Scientist: How does a binder grip a largely helical surface where hydrophobic side chains lie among arginines and glutamates? It has to cover the greasy parts while leaving the charges with water or a partner. Here the target is a PqqD family protein from Oscillospiraceae, and the binder is a nanobody.

Target sequence: MTRRERRSRNYLEFIPLRDPGLPWREREPGLVTLTAAHRGFFNRVAQRCFGRPAASRIDLDRQGSFVWLQIDGARPVGEIGALLEARFGEEAAPLYPRLVRFIELLREYRFIRWNTE

Starting nanobody: QVQLVESGGALVQPGGSLRLSCAASGRTSSISLMRWYRQAPGKEREWVAYIFISSGKTLYEDSVKGRFTISRDDARNTVYLQMNSLKPEDTAVYYCAAIAFDDDDAYDYWGQGTQVTVSS

Colleague: Nothing here is measured in a lab; both the structures and the effects of mutations are computed predictions. Numbering is sequential along each chain, with no antibody scheme. All three binding loops, CDR1 to CDR3, meet the target, as does some framework. Each variant is made from the best design so far, the baseline, and compared with it.

Scientist: Is F52S an upgrade or a downgrade?

Colleague: A large predicted downgrade. F52 in CDR2 rests against target L12, E13 and G78, and with serine the binder has no reliable placement. A small hydroxyl side chain probably cannot replace the ring's broad nonpolar surface.

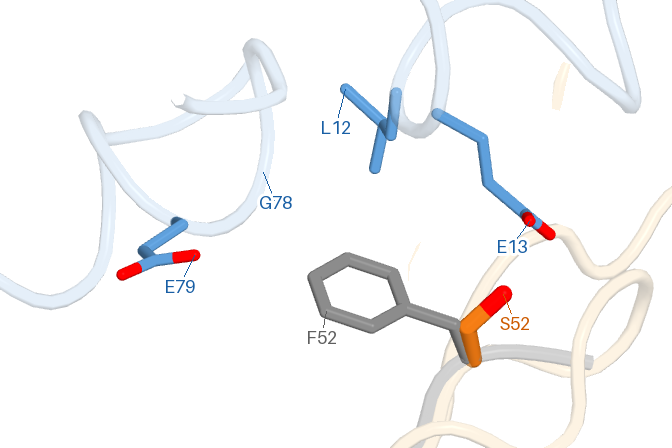
F52S overlaid on the baseline pose, with the old side chain gray, the new one orange, and target L12, E13, G78 and E79 blue. Dashes in these pictures mark polar contacts in a single prediction; only those that persist from model to model count as bonds in the text.

Scientist: Is K57R with I99L an upgrade?

Colleague: No, a steep predicted downgrade. K57 in CDR2 forms a salt bridge with target E79, and I99 in CDR3 touches target L12 and Y96. The mutations preserve charge and hydrophobicity, yet the pose becomes uncertain. Shape may matter, but neither mutation can be blamed separately.

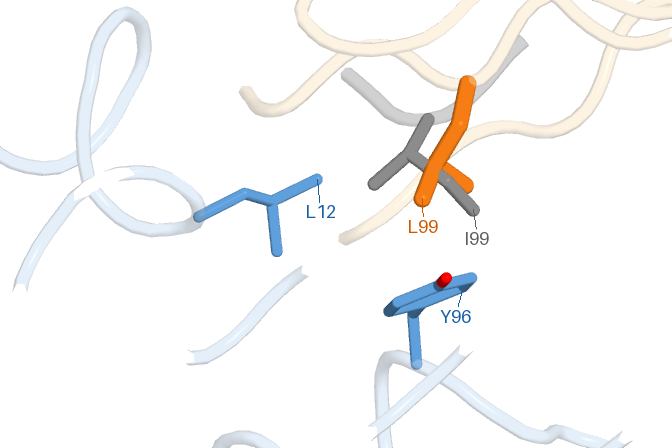
I99L beside target L12 and Y96.

Scientist: Is the nanobody predicted to bind better with S32K?

Colleague: No, far worse. S32 in CDR1 lies against target R9, and the variant has no convincing pose. A long, positive lysine beside that arginine could cause both crowding and repulsion.

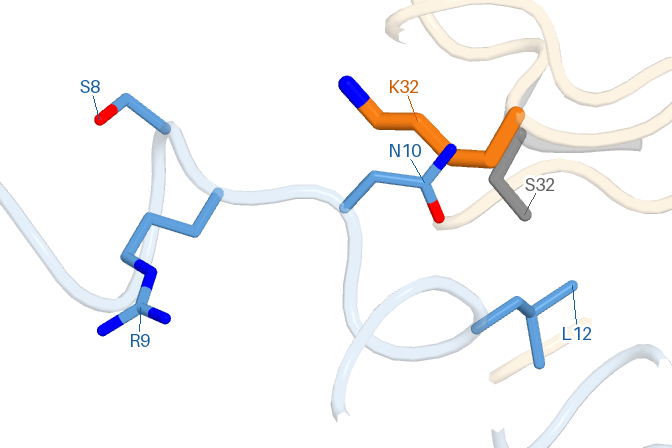
S32K with target S8, R9, N10 and L12.

Scientist: In your view, should I99V make the binder stick better?

Colleague: Yes, predicted binding improves, and this becomes the baseline. Valine touches target L12 and Y96 just as isoleucine does, so the contacts alone don't explain the gain. It keeps the branch near the backbone with one carbon fewer, which may fit more comfortably.

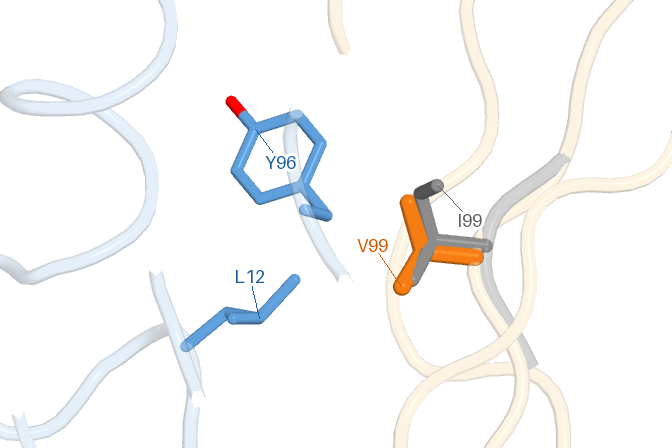
I99V beside target L12 and Y96.

Scientist: Give me a call on S29W with L59N: keep, cut, or indifferent?

Colleague: Indifferent; predicted binding is flat, so the baseline stays. In CDR1, S29 grazes target R9, and tryptophan only brushes M1 and R9. In CDR2, asparagine retains little of L59's contact with target E79. Binder S54 also loses its backbone hydrogen bond to target E13. These changes may be minor or may offset each other.

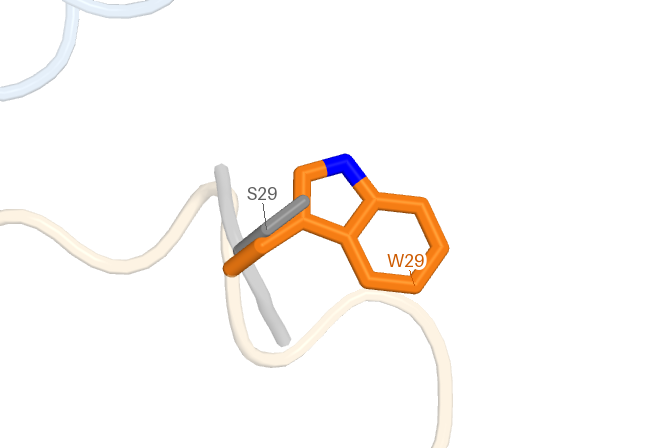
S29W, with no target residue near enough to draw.

Scientist: Is S54Q an upgrade or a downgrade?

Colleague: Neither; the prediction is a sideways move. S54 in CDR2 hydrogen-bonds to target N10. The longer glutamine lies against N10 and bonds to target R9 instead, keeping the backbone bond to E13. Binder R72 is also no longer close to the like-charged R9, but the rearrangement brings no clear gain.

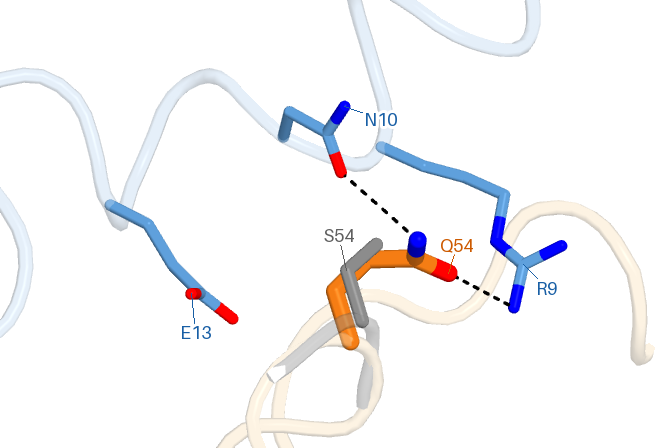
S54Q with target R9, N10 and E13.

Scientist: Is S55G with F101V an upgrade?

Colleague: No, a predicted downgrade. In CDR2, glycine keeps the backbone hydrogen bond to target E13 but loses the one from serine's hydroxyl. In CDR3, F101 covers target S8, Y11, L12 and V100; valine gains a backbone bond to S8 but falls short of V100. Nearby, binder D103 loses its backbone bond to S8, binder A106 meets target Y96, and binder D104 comes against the like-charged target E104. Either mutation could be responsible.

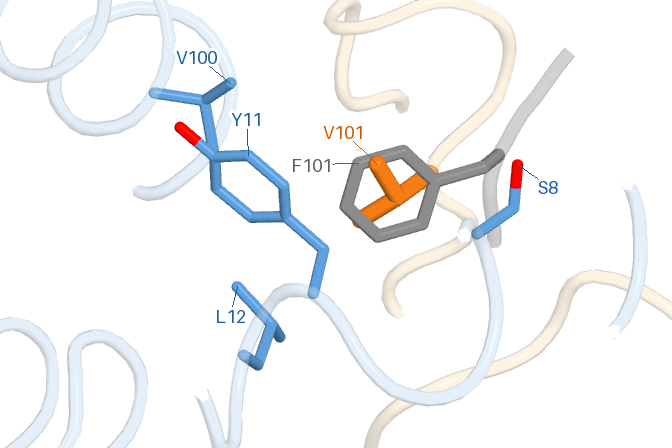
F101V with target S8, Y11, L12 and V100.

Scientist: Is binding expected to be better with F52R and D108L?

Colleague: No, much worse. In the baseline, F52 covers target L12, E13 and G78, while D108 in CDR3 leans on target P97. No dependable pose emerges for the variant. Arginine may suit the surface around L12 poorly despite the neighboring glutamate, though D108L could also contribute.

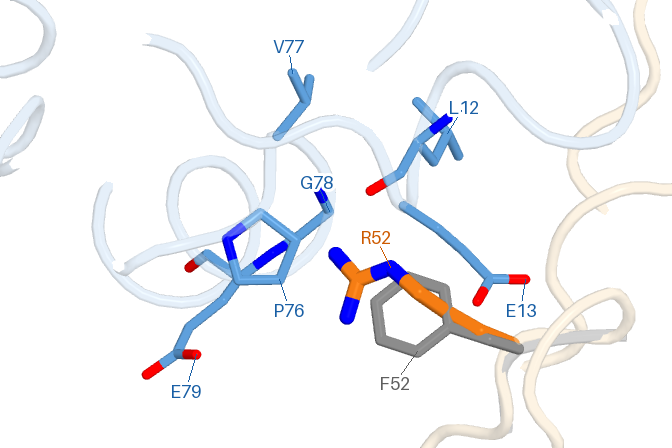
F52R overlaid on the baseline pose, near target L12, E13, P76 and G78.

Scientist: Would you expect S29Q to make the binder stick better?

Colleague: No, predicted binding stays roughly where it is. Serine's faint touch on target R9 gives way to no lasting contact. Binder S32 loses its contact with R9, binder R72 is no longer near that charge, and binder D104 gains a salt bridge to target R7, with little net effect.

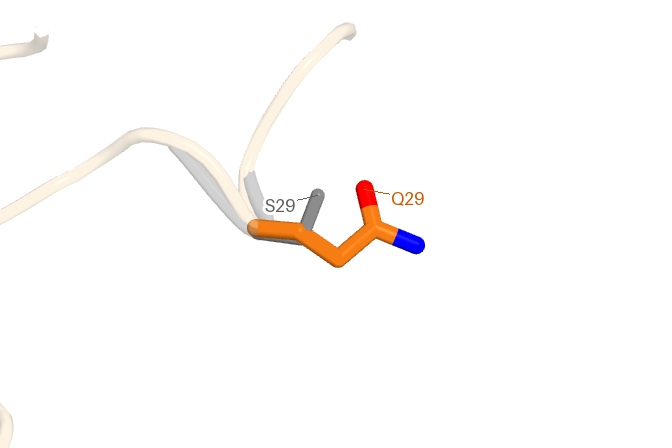
S29Q, with no target residue near enough to draw.

Scientist: Keep, cut, or indifferent on D104K with D108Y?

Colleague: Cut; predicted binding worsens sharply. These CDR3 aspartates supply a salt bridge to target R4 and a contact with target P97, respectively, and without them the pose is unreliable. Lysine may repel R4, or tyrosine may crowd P97; this variant cannot separate the two.

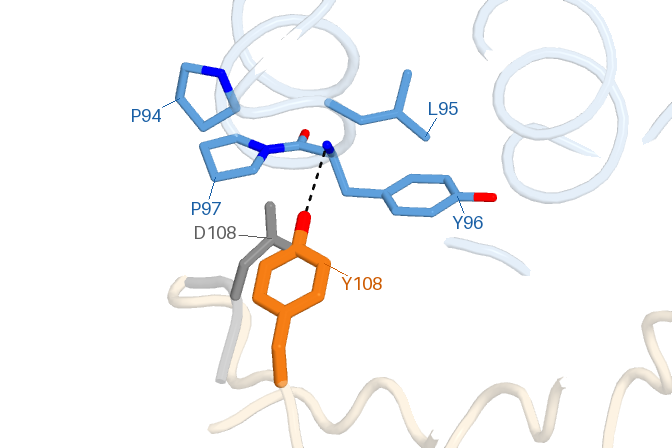
D108Y with target P94, L95, Y96 and P97.

Scientist: Is F52I with F101W an upgrade or a downgrade?

Colleague: A large predicted downgrade. Both phenylalanines touch target L12, with F52 extending to G78 and F101 to V100. Their replacements are hydrophobic too, yet the binder cannot be placed with confidence. That suggests at least one position needs a particular shape as well as greasiness.

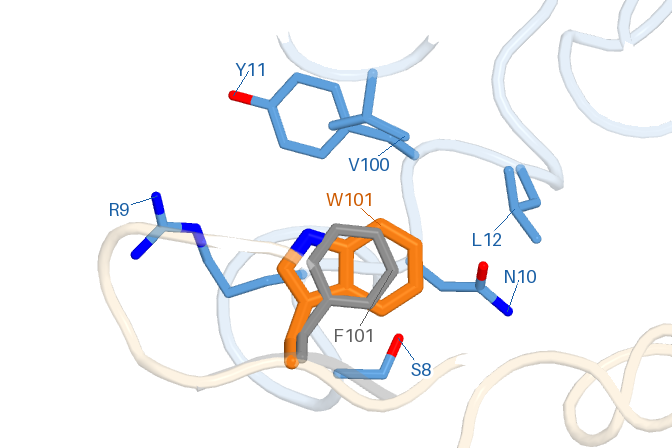
F101W with target S8, R9, Y11, L12 and V100.

Scientist: Is D103Q with Y107F an upgrade?

Colleague: No, more of a sidegrade in the prediction. Both sit in CDR3. Glutamine keeps the backbone hydrogen bond to target S8 and adds a bond to target R4, while either ring at 107 only skims target P97. A new hydrogen bond can be worth little when it merely replaces one with water.

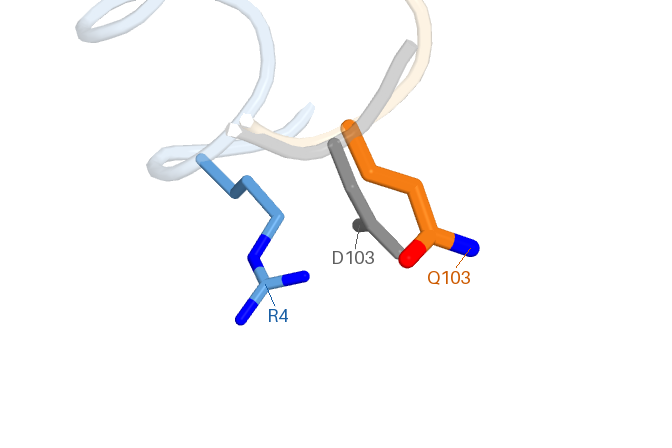
D103Q beside target R4.

Scientist: Is the nanobody predicted to bind better with S54T?

Colleague: No, about the same. Threonine retains a hydroxyl and the hydrogen bond to target N10, but loses the backbone bond to target E13. That particular bond seems dispensable here.

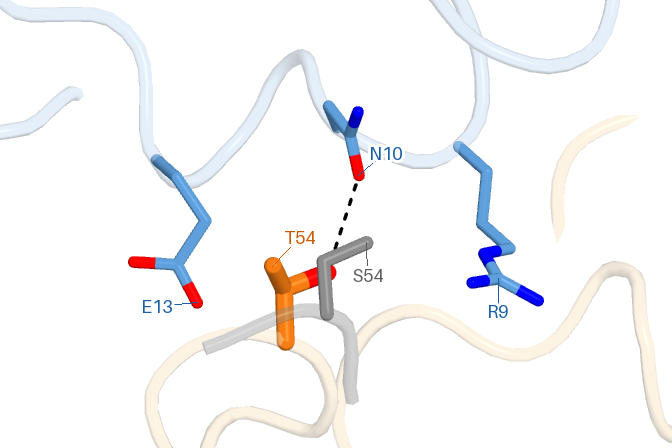
S54T with target R9, N10 and E13.

Scientist: What is your view of D103N: should the binder stick better?

Colleague: No, computed binding hardly moves. Asparagine removes the charge and keeps the backbone hydrogen bond to target S8. As with glutamine, this fits a position that works mainly through its backbone.

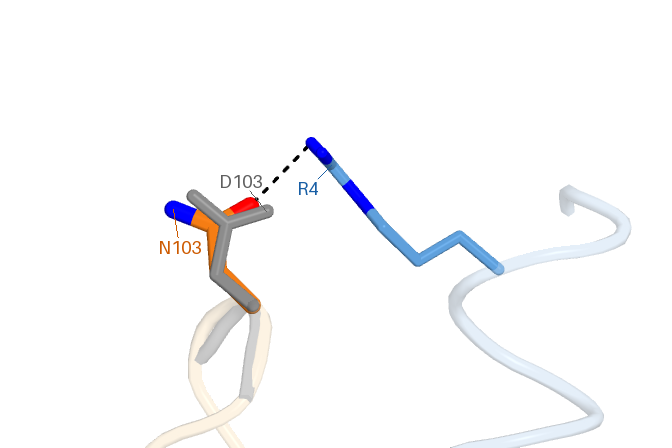
D103N beside target R4.

Scientist: Your call on F101V with D108F: keep, cut, or indifferent?

Colleague: Cut; predicted binding is far worse. F101 spans target S8, Y11, L12 and V100, D108 meets target P97, and replacing both leaves no trustworthy pose. Every variant so far that changes either residue fares badly, but always alongside a second mutation, so their individual costs are unknown.

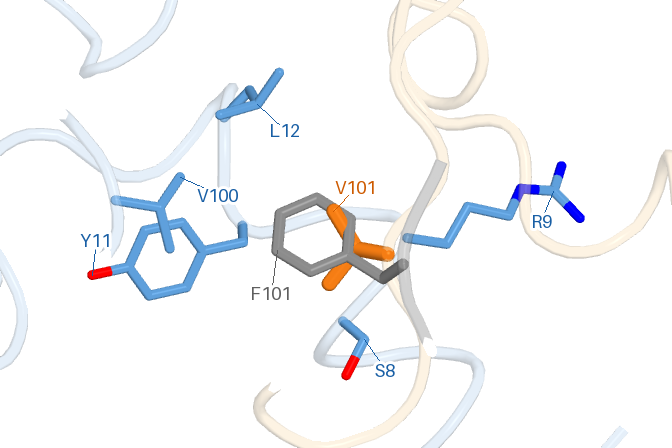
F101V overlaid on the baseline pose, with target S8, R9, Y11, L12 and V100.

Scientist: Is D103N with D104L an upgrade or a downgrade?

Colleague: Neither; a predicted sideways move. N103 keeps the backbone bond to target S8, while L104 trades the salt bridge with target R4 for contact with S8. The bridge therefore looks replaceable, and its loss alone probably doesn't explain the result for D104K with D108Y.

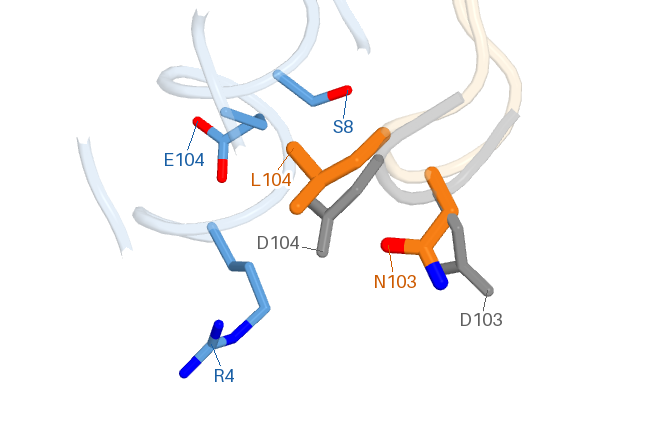
D104L and D103N with target R4, S8 and E104.

Scientist: Is S32G with S54Q an upgrade?

Colleague: Yes, a predicted upgrade, and both join I99V in the baseline. Where serine presses on target R9, glycine only brushes R9 and E13. Q54 gives up serine's hydrogen bond to target N10, lies against N10 and E13, and keeps the backbone bond to E13. Target R9 gains a backbone hydrogen bond with binder S29 and contact with binder F101. Since S54Q alone is neutral on the same baseline, glycine appears to matter, by itself or together with glutamine. It may give R9 room to settle against the loops.

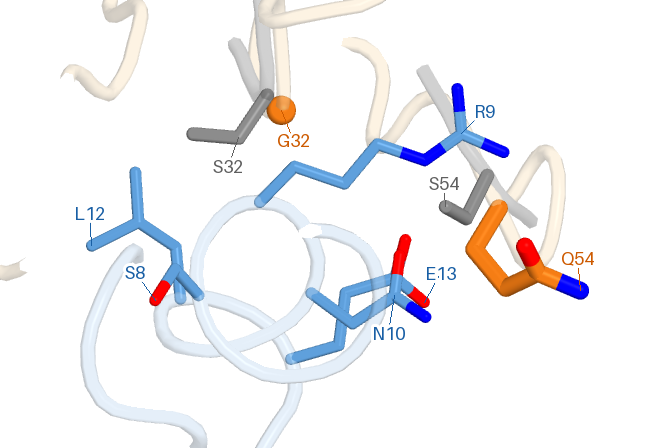
S54Q and S32G with target S8, R9, N10, L12 and E13.

Scientist: Is binding expected to be better with S29Q and Y50M?

Colleague: Yes, better in the prediction, so both enter the baseline. Q29 keeps the backbone bond to target R9 and adds contact with target M1. In the preceding baseline, Y50 in CDR2 touches target A82 and Y96 and hydrogen-bonds to Y96; methionine keeps only A82. Its flexible chain may fit more easily, or the M1 contact may help. S29Q alone is neutral, but on an older baseline, so the credit stays unassigned.

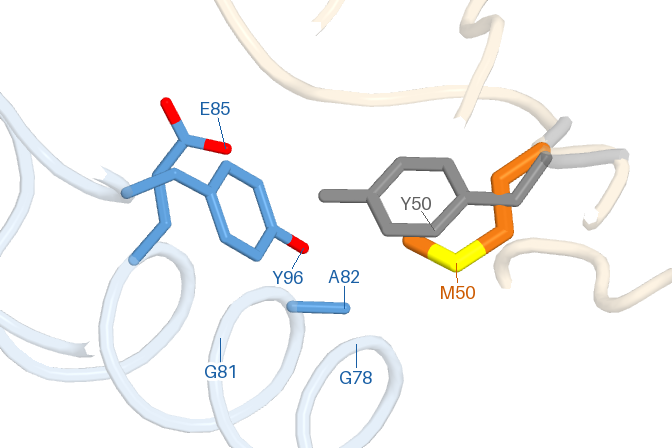
Y50M with target G78, G81, A82, E85 and Y96.

Scientist: Would you expect R35D to make the binder stick better?

Colleague: No, it makes predicted binding much worse. R35 in CDR1 lies against target Y96, and with aspartate no clear pose remains. The short side chain probably cannot reach that ring, and its negative charge may be unwelcome near target E85.

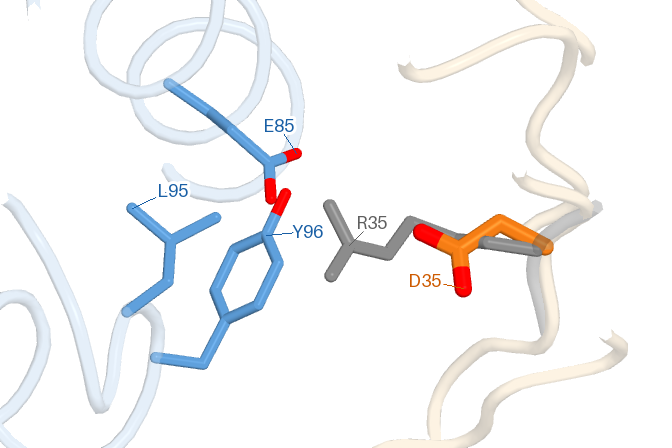
R35D overlaid on the baseline pose, with target E85, L95 and Y96.

Scientist: Which design comes out best overall?

Colleague: The one carrying S29Q, S32G, Y50M, S54Q and I99V. It is predicted to bind far better than the starting nanobody, and its interface is modelled with confidence.

Final sequence: QVQLVESGGALVQPGGSLRLSCAASGRTQSIGLMRWYRQAPGKEREWVAMIFIQSGKTLYEDSVKGRFTISRDDARNTVYLQMNSLKPEDTAVYYCAAVAFDDDDAYDYWGQGTQVTVSS

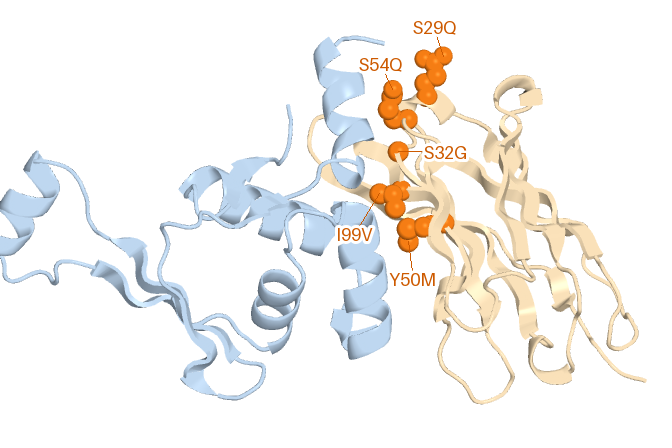
The whole final complex, with the target pale blue, the binder pale orange, and side chains that differ from the start as orange spheres.

Scientist: So what does this target want from a binder?

Colleague: The predictions favor a closely fitted hydrophobic center. Binder L33, F52, V99 and F101 surround target L12, while L33, R35 and V99 meet target Y96. Single mutations support phenylalanine over serine at 52, valine over isoleucine at 99, and arginine over aspartate at 35. Keeping F101, and D108 against target P97, also looks prudent, though that evidence comes from paired mutations.

Around this center, they favor a tiny residue at 32 beside target R9, with glutamines at 29 and 54 and methionine at 50 as the best combination seen. Binder hydroxyls meet the target's acids, S55 at E13 and Y37 at E85, although Y37 is never varied and S55 never alone. Positions 54, 103 and 104 accept some substitutions, and an extra polar contact there need not help.

The things to avoid, by these predictions, are lysine at 32, aspartate at 35, losing the ring at 52, and assuming that one hydrophobic side chain can stand in for another around target L12.